Engineer: The target is a universal stress protein from Chloroflexota. Its site is a mostly helical surface bordered by loops.

Target sequence: MSLPYRRILLPLDGSETAAQALPHAQELAAQSGAELVLFQVIREQGDEMMFTPELQIRQPGVIQQEVLTEHASHVLQRLADSLALHKIPAKVILDTGDPAEKIVDYAANHAIDLIVMSTHGRTGLARWAYGSVAGKVLGAAPCPVLLVRPELTSGK

Starting minibinder, 88 residues: SKNERMKQLVENFMVFMLDVNMKEKDLGKKGFQLLNQLLQAFQSGDEARTQQVLAQLEELKNEIGQKLPEAAEETGQHIQRLKDVANQ

Co-folded model of the target and the binder:
């Protein structure tokens, strides 16, 4: 009997810690016949700075953001291609801004019926806490959220 | 940089590990866990832990060879690339 999901959102952030959710999302998409949306938000550290000529001139943030976006796009497309070889429809979405806000907005507006994500991402936290993005998504998501806890190296 | 090369090699191995995960889910998940641990150990400069995780990846290769013999050679190639960077 197949699972009921049609479109599963997988937020990633370029870290291998966040990537721990990927095999779980792959399995659920395969069992459901669902599309898997690989979703990464590039933070806009220089976005406010880009709206002022002074800051834009003095900050290379636009160039760094473009490089990070191109790298993220390449990595996500390779993952999507691998998923497609196994007959899992996959879509790559890149956005810029606050990750938690963008994840929730995408899920609300694109018929996402499950979010699968890691409890931790690029910034490691103690085992008894969520990462800030996961906590915010859990509190605001318009659909069920499956949180995957990455295995910590020391096991403390 | 060595850290950048290791991250790229880990990413490549993870893409391959999706193929393993489709066929043997427990081995695929173990692969993703070990690759995350490897990168964390390598980036922190923990050479003893790096070698320990590389040894665990060799054990995973043996498990893959038993259940997915067609994947064993490529698994070994990925592991060797990681070792080459780790031992520079």
């Amino acid at each position: 009997m197949s699972l009921p999901y049609r479109r599963i959102l997988l937020p990633l952030d370029g870290s291998e810690t966040a990537a721990q959710a990927l095999p779980h999302a792959q399995e659920l998409a395969a069992q459901s016949g669902a599309e898997l949306v690989l979703f990464q938000v590039i933070r806009e550290q220089g976005d406010e700075m880009m709206f002022t000529p002074e800051l834009q001139i003095r900050q290379p943030g636009v160039i760094q953001q473009e490089v990070l976006t191109e790298h993220a796009s390449h990595v996500l497309q390779r993952l999507a291609d691998s998923l497609a070889l196994h007959k899992i429809p996959a879509k790559v979405i890149l956005d810029t801004g606050d990750p938690a806000e963008k994840i929730v907005d995408y899920a609300a507006n694109h018929a996402i019926d499950l979010i699968v994500m890691s409890t931790h991402g690029r910034t490691g936290l103690a085992r008894w806490a969520y990462g800030s993005v996961a906590g915010k998504v859990l509190g605001a998501a318009p659909c069920p959220v499956l949180l995957v806890r990455p295995e910590l190296t020391s096991g403390k | 940089s060595k850290n950048e090369r290791m991250k790229q090699l880990v990413e490549n191995f993870m893409v391959f590990m999706l193929d393993v995960n489709m066929k043997e889910k427990d081995l695929g998940k173990k692969g993703f866990q070990l690759l995350n641990q490897l990168l964390q150990a390598f980036q922190s400069g923990d050479e003893a832990r790096t070698q320990q995780v590389l040894a665990q990846l060799e054990e995973l290769k043996n498990e893959i060879g038993q259940k997915l013999p067609e994947a064993a050679e490529e698994t070994g190639q990925h592991i060797q690339r990681l070792k080459d960077v780790a031992n520079q």

Analyst: All structures and binding effects here are model predictions, so experiments might show something different. The binder uses its first two helices to cover a hydrophobic patch formed by target Leu22, Pro23, Leu79 and Leu83, along with the polar target residues Glu16, Arg78 and His86.

Engineer: What does p.Lys29Phe/p.Phe32Leu do? In binder helix 2, Lys29 lies against target Pro23 and His24 and forms a salt bridge with Glu27. Phe32 covers target Leu22 and Pro23, with a backbone hydrogen bond to Gln20.

Analyst: It is predicted to be strongly deleterious, with no reliable binding pose. Losing the charge pair, shrinking the hydrophobic cover, or both could be responsible.

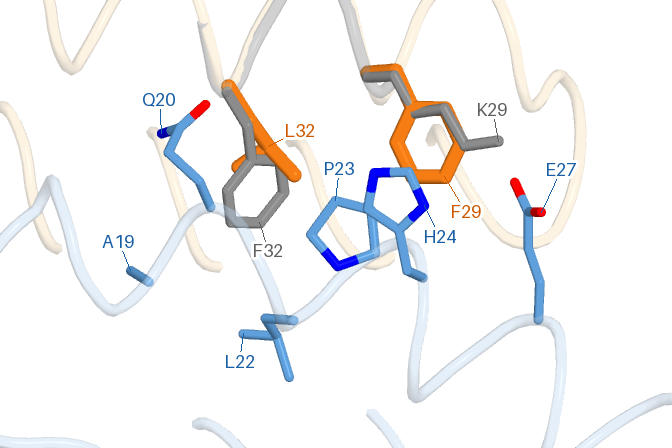
The p.Lys29Phe/p.Phe32Leu variant is overlaid on the earlier pose near target Leu22, Pro23 and Glu27, with old side chains gray, new ones orange and target residues blue. Throughout, dashed lines are the polar contacts of just the one model drawn; the text goes by what most predictions agree on, which may be fewer bonds.

Engineer: And p.Asn21Leu/p.Asn36Tyr? Asn21, in helix 1, hydrogen-bonds to target Gln26 and the Pro23 backbone. Asn36, in helix 2, bonds to the side chain and backbone of target Thr17 and touches Glu16 and Gln20.

Analyst: This is expected to be a much weaker binder than the starting design, and its placement is uncertain. Leucine cannot make those side-chain hydrogen bonds, and tyrosine probably cannot match asparagine's compact geometry.

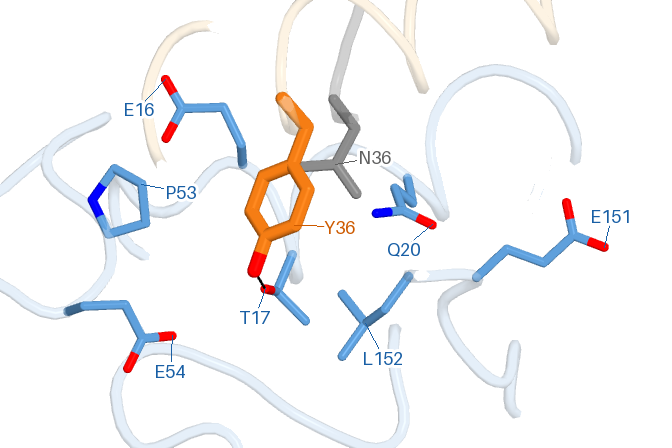
The p.Asn36Tyr mutation is shown with target residues including Glu16, Thr17 and Gln20.

Engineer: What about p.Lys25Glu/p.Leu39Met, both in helix 2? Lys25 grazes target Glu27, while Leu39 rests against target Glu16.

Analyst: The pair is predicted to be severely damaging. No convincing complex emerges. The new glutamate may repel Glu27, though its effect cannot be separated from methionine's.

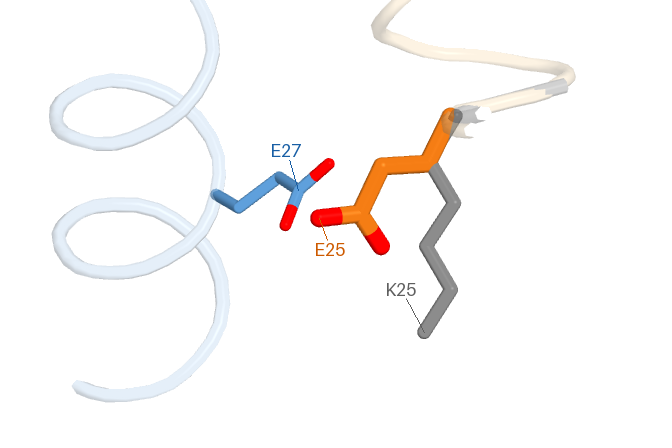
The p.Lys25Glu mutation is overlaid on the earlier pose beside target Glu27.

Engineer: How does p.Lys25Glu/p.Asn36His fare? It replaces the same lysine near target Glu27 and the asparagine bonded to target Thr17.

Analyst: It is predicted to be strongly deleterious, again without a dependable pose. Charge repulsion is plausible, and histidine's ring may misplace the groups that would bond to Thr17.

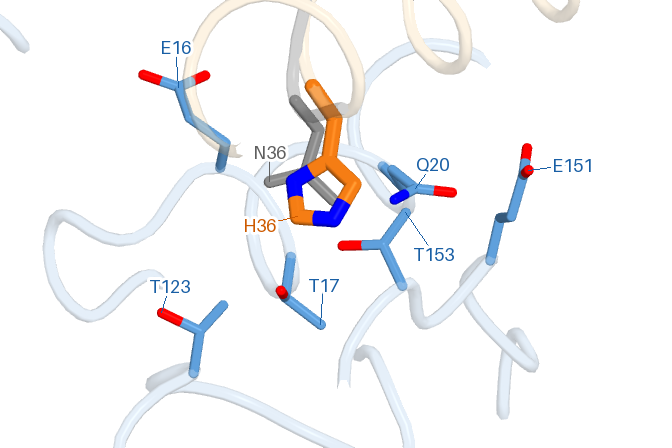
The p.Asn36His mutation appears with target residues including Glu16, Thr17 and Gln20.

Engineer: What happens with p.Met14His alone? Met14, in helix 1, touches target Glu16.

Analyst: A far weaker binder is expected, with no well-defined docking position. A rigid, polar ring may fit poorly where flexible, nonpolar methionine sits.

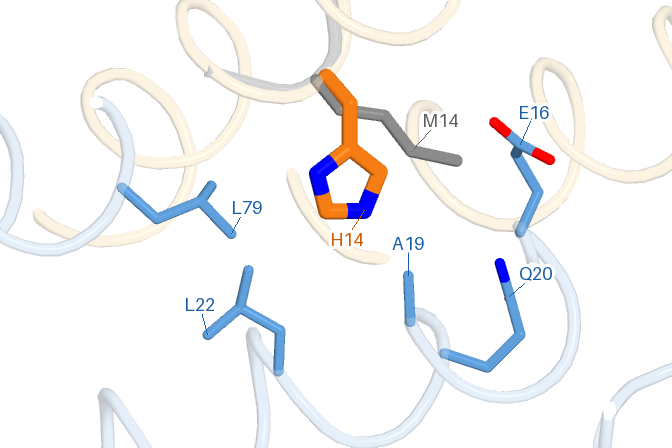
The p.Met14His mutation is superimposed on the earlier pose near target Glu16, Ala19 and Leu22.

Engineer: And p.Val15Leu/p.Asn21Glu? Val15, in helix 1, nestles against target Arg78 and Leu79, while Asn21 bonds to target Pro23 and Gln26.

Analyst: This variant is predicted to be highly damaging, and its pose is unresolved. Glutamate cannot donate a hydrogen bond to the proline's carbonyl, and leucine may crowd its neighbors. Either could account for the loss.

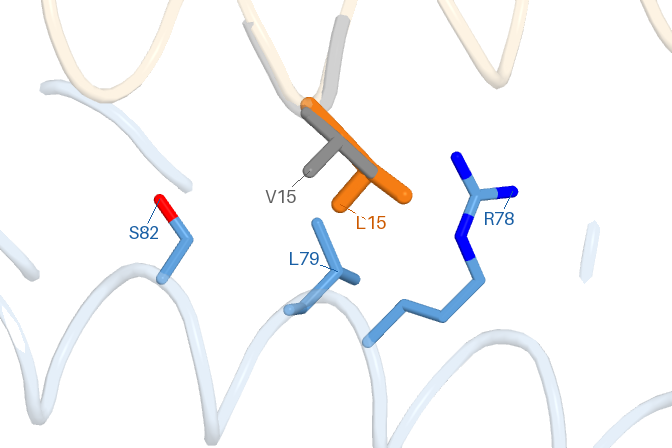
The p.Val15Leu mutation is overlaid on the earlier pose near target Arg78, Leu79 and Ser82.

Engineer: Binder Asp19, in helix 1, hydrogen-bonds to target Ser82 and His86. What does p.Asp19Asn do?

Analyst: It is predicted to be strongly deleterious, leaving no trustworthy pose. Asparagine has nearly the same shape, which suggests that the negative charge or the paired acceptor oxygens matter.

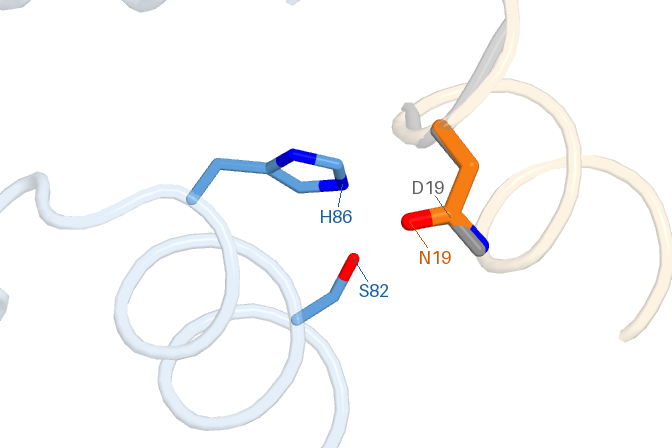
The p.Asp19Asn mutation is placed on the earlier pose beside target Ser82 and His86.

Engineer: Binder Asn12, also in helix 1, hydrogen-bonds to target Arg78. What does p.Asn12Asp do?

Analyst: It is predicted to be beneficial and becomes the current lead. The hydrogen bond turns into a salt bridge with Arg78, probably adding attraction without demanding more room.

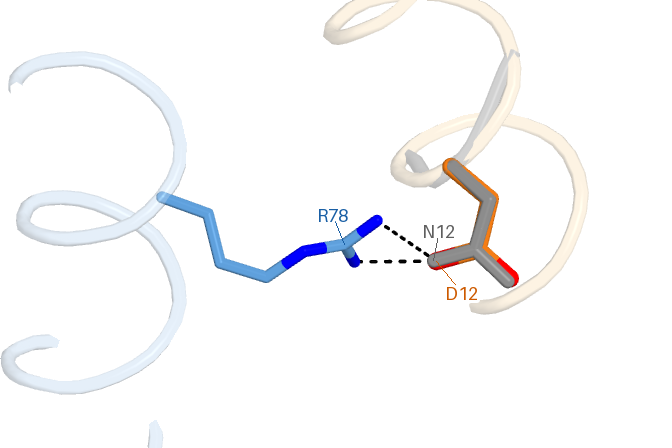
The p.Asn12Asp mutation is shown beside target Arg78.

Engineer: With Asp12 carried forward, how about p.Phe32Trp? The phenylalanine lies over target Leu22 and Pro23.

Analyst: That is expected to be a much weaker binder than the current lead. It cannot be placed reliably, perhaps because the larger indole ring does not fit this patch.

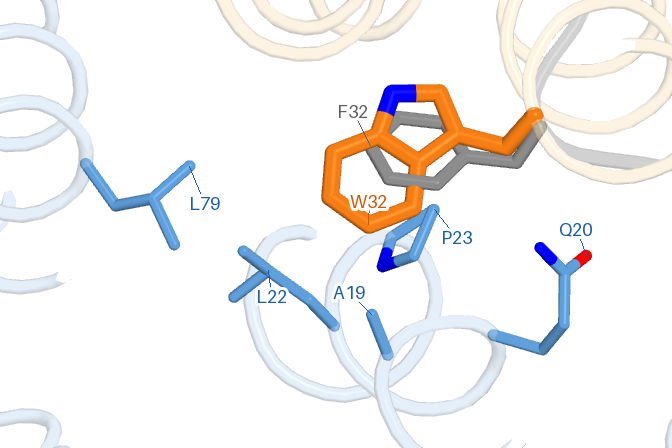
The p.Phe32Trp mutation appears with target Ala19, Gln20, Leu22, Pro23 and Leu79.

Engineer: And p.Gln37Arg/p.Leu39Glu, in helix 2? In the current lead, Gln37 hydrogen-bonds to target Glu151, and Leu39 touches target Glu16.

Analyst: The combination is predicted to be severely damaging. Arg37 touches Glu151 without a hydrogen bond or salt bridge, and Glu39 sits against Glu16, where like charges may repel. Binder Met14 gains contact with target Ala19, but binder Phe32 loses its backbone bond to target Gln20.

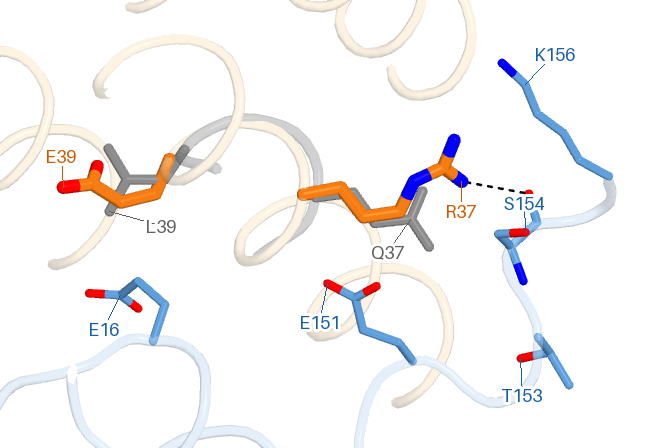
The p.Gln37Arg/p.Leu39Glu variant is shown with target residues including Glu16, Glu151 and Thr153.

Engineer: What about p.Met14Leu/p.Met22Gln, in helix 1? Met14 touches target Glu16, and Met22 reaches target Gln26, Ala30, His86 and Ile88.

Analyst: It is predicted to be highly deleterious, with no credible bound arrangement. Altered packing at either position could be the cause.

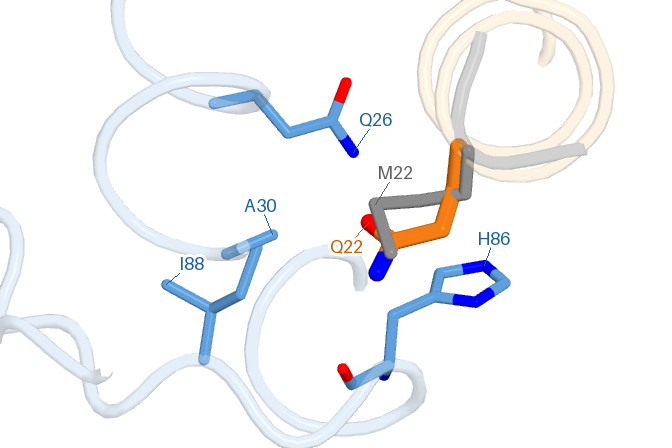
The p.Met22Gln mutation is overlaid on the earlier pose among target Gln26, Ala30, His86 and Ile88.

Engineer: How does p.Lys25Arg/p.Leu39Phe compare? In the current lead, Lys25 forms a salt bridge with target Glu27, and Leu39 meets target Glu16.

Analyst: A weaker binder is expected, though the drop is less severe. Arg25 touches Glu27 without the salt bridge, and Phe39 lies against Glu16. Binder Met14 again reaches target Ala19, while binder Phe32 loses its bond to target Gln20. The lost charge pair or the added bulk at position 39 may be the cost.

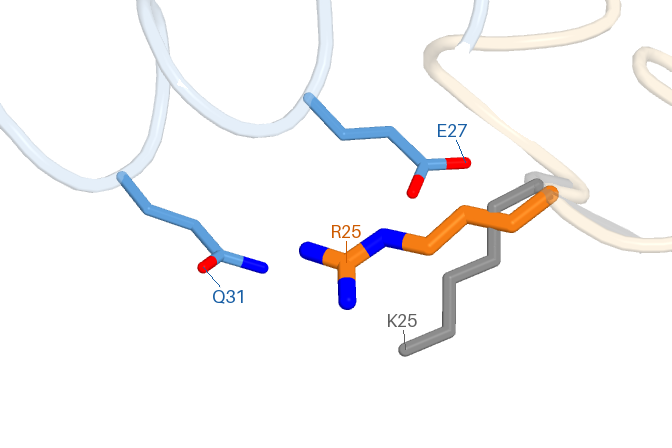
The p.Lys25Arg mutation appears with target Glu27 and Gln31.

Engineer: And p.Asp19Gln, replacing the aspartate bonded to target Ser82 and His86?

Analyst: It is predicted to be very damaging, and the pose is uncertain. Both neutral amides fare badly here, supporting the inference that the carboxylate matters.

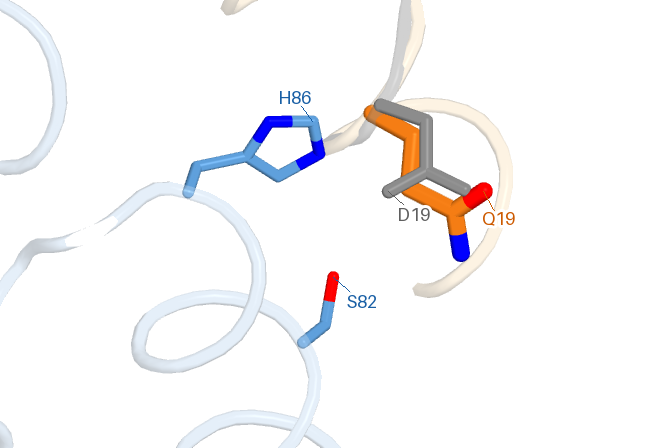
The p.Asp19Gln mutation is superimposed on the earlier pose beside target Ser82 and His86.

Engineer: What does p.Met22Ser/p.Leu39Ala do? Met22 contacts target Gln26, Ala30, His86 and Ile88, and Leu39 contacts target Glu16.

Analyst: It is predicted to be advantageous and becomes the current lead. Ser22 touches and hydrogen-bonds to His86, while Ala39 still meets Glu16. Binder Met14 and Leu18 gain contacts with target Ala19 and Ser82, respectively, and binder Glu11 no longer sits close to the like-charged Glu16. The new bond, reduced bulk and eased repulsion may all contribute, so neither mutation alone gets the credit.

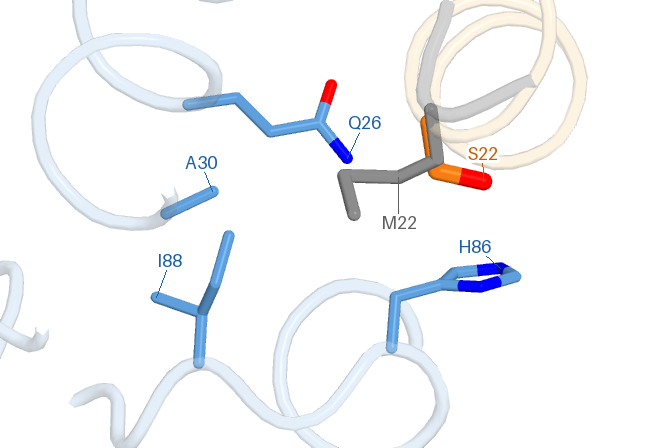
The p.Met22Ser mutation is shown among target Gln26, Ala30, His86 and Ile88.

Engineer: From there, what about p.Val10Tyr/p.Ala39Ser? Val10, in helix 1, and Ala39 both touch target Glu16.

Analyst: This is expected to be a stronger binder and takes over as the current lead. Both new residues contact Glu16, and Ser39 adds a hydrogen bond to it. Binder Glu11, Leu35 and Asn36 gain packing against target Val75, Glu16 and Thr17, respectively, while binder Met14 loses its contacts with target Glu16 and Ala19. A small hydroxyl donor plausibly suits the carboxylate, but tyrosine's share is unknown.

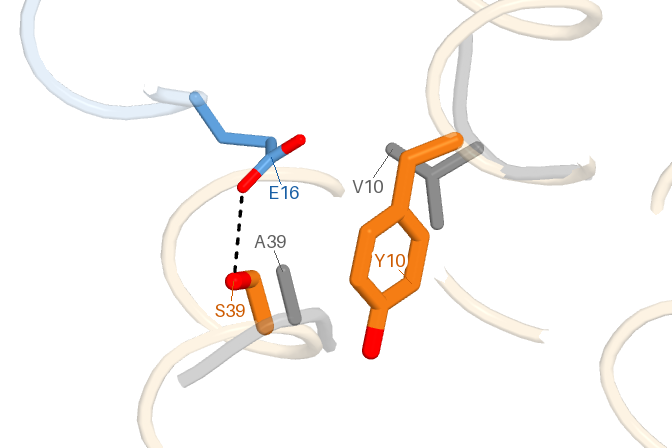
The p.Val10Tyr/p.Ala39Ser variant is shown around target Glu16.

Engineer: Which design is best overall?

Analyst: The one carrying p.Val10Tyr/p.Asn12Asp/p.Met22Ser/p.Leu39Ser. It is expected to be a far stronger binder than the starting design, and its interface is confidently predicted.

Final sequence: SKNERMKQLYEDFMVFMLDVNSKEKDLGKKGFQLLNQLSQAFQSGDEARTQQVLAQLEELKNEIGQKLPEAAEETGQHIQRLKDVANQ

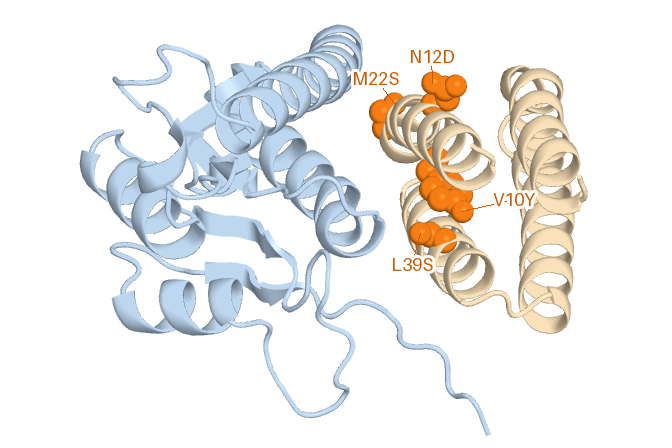
The whole final complex has the target in pale blue and the binder in pale orange, with side chains that differ from the start as orange spheres.

Engineer: So what does this target want from a binder?

Analyst: The predictions favor a hydrophobic center, with binder Val15, Leu18 and Phe32 covering target Leu22, Pro23, Leu79 and Leu83. Around it, the clearest preferences are for binder Asp12 facing target Arg78 and binder Asp19 facing target His86. Binder Asn21 and Asn36 supply hydrogen bonds to the target backbone, and binder Lys7 pairs with target Glu16. Paired mutations suggest, less firmly, serine at binder positions 22 and 39, room for tyrosine at 10, and keeping the lysines at 25 and 29.

Single mutations argue against neutral amides at binder position 19, histidine at 14 and tryptophan at 32. Paired ones caution against replacing Asn21 or Asn36, adding bulk at 39, or placing acidic side chains beside target Glu16 and Glu27.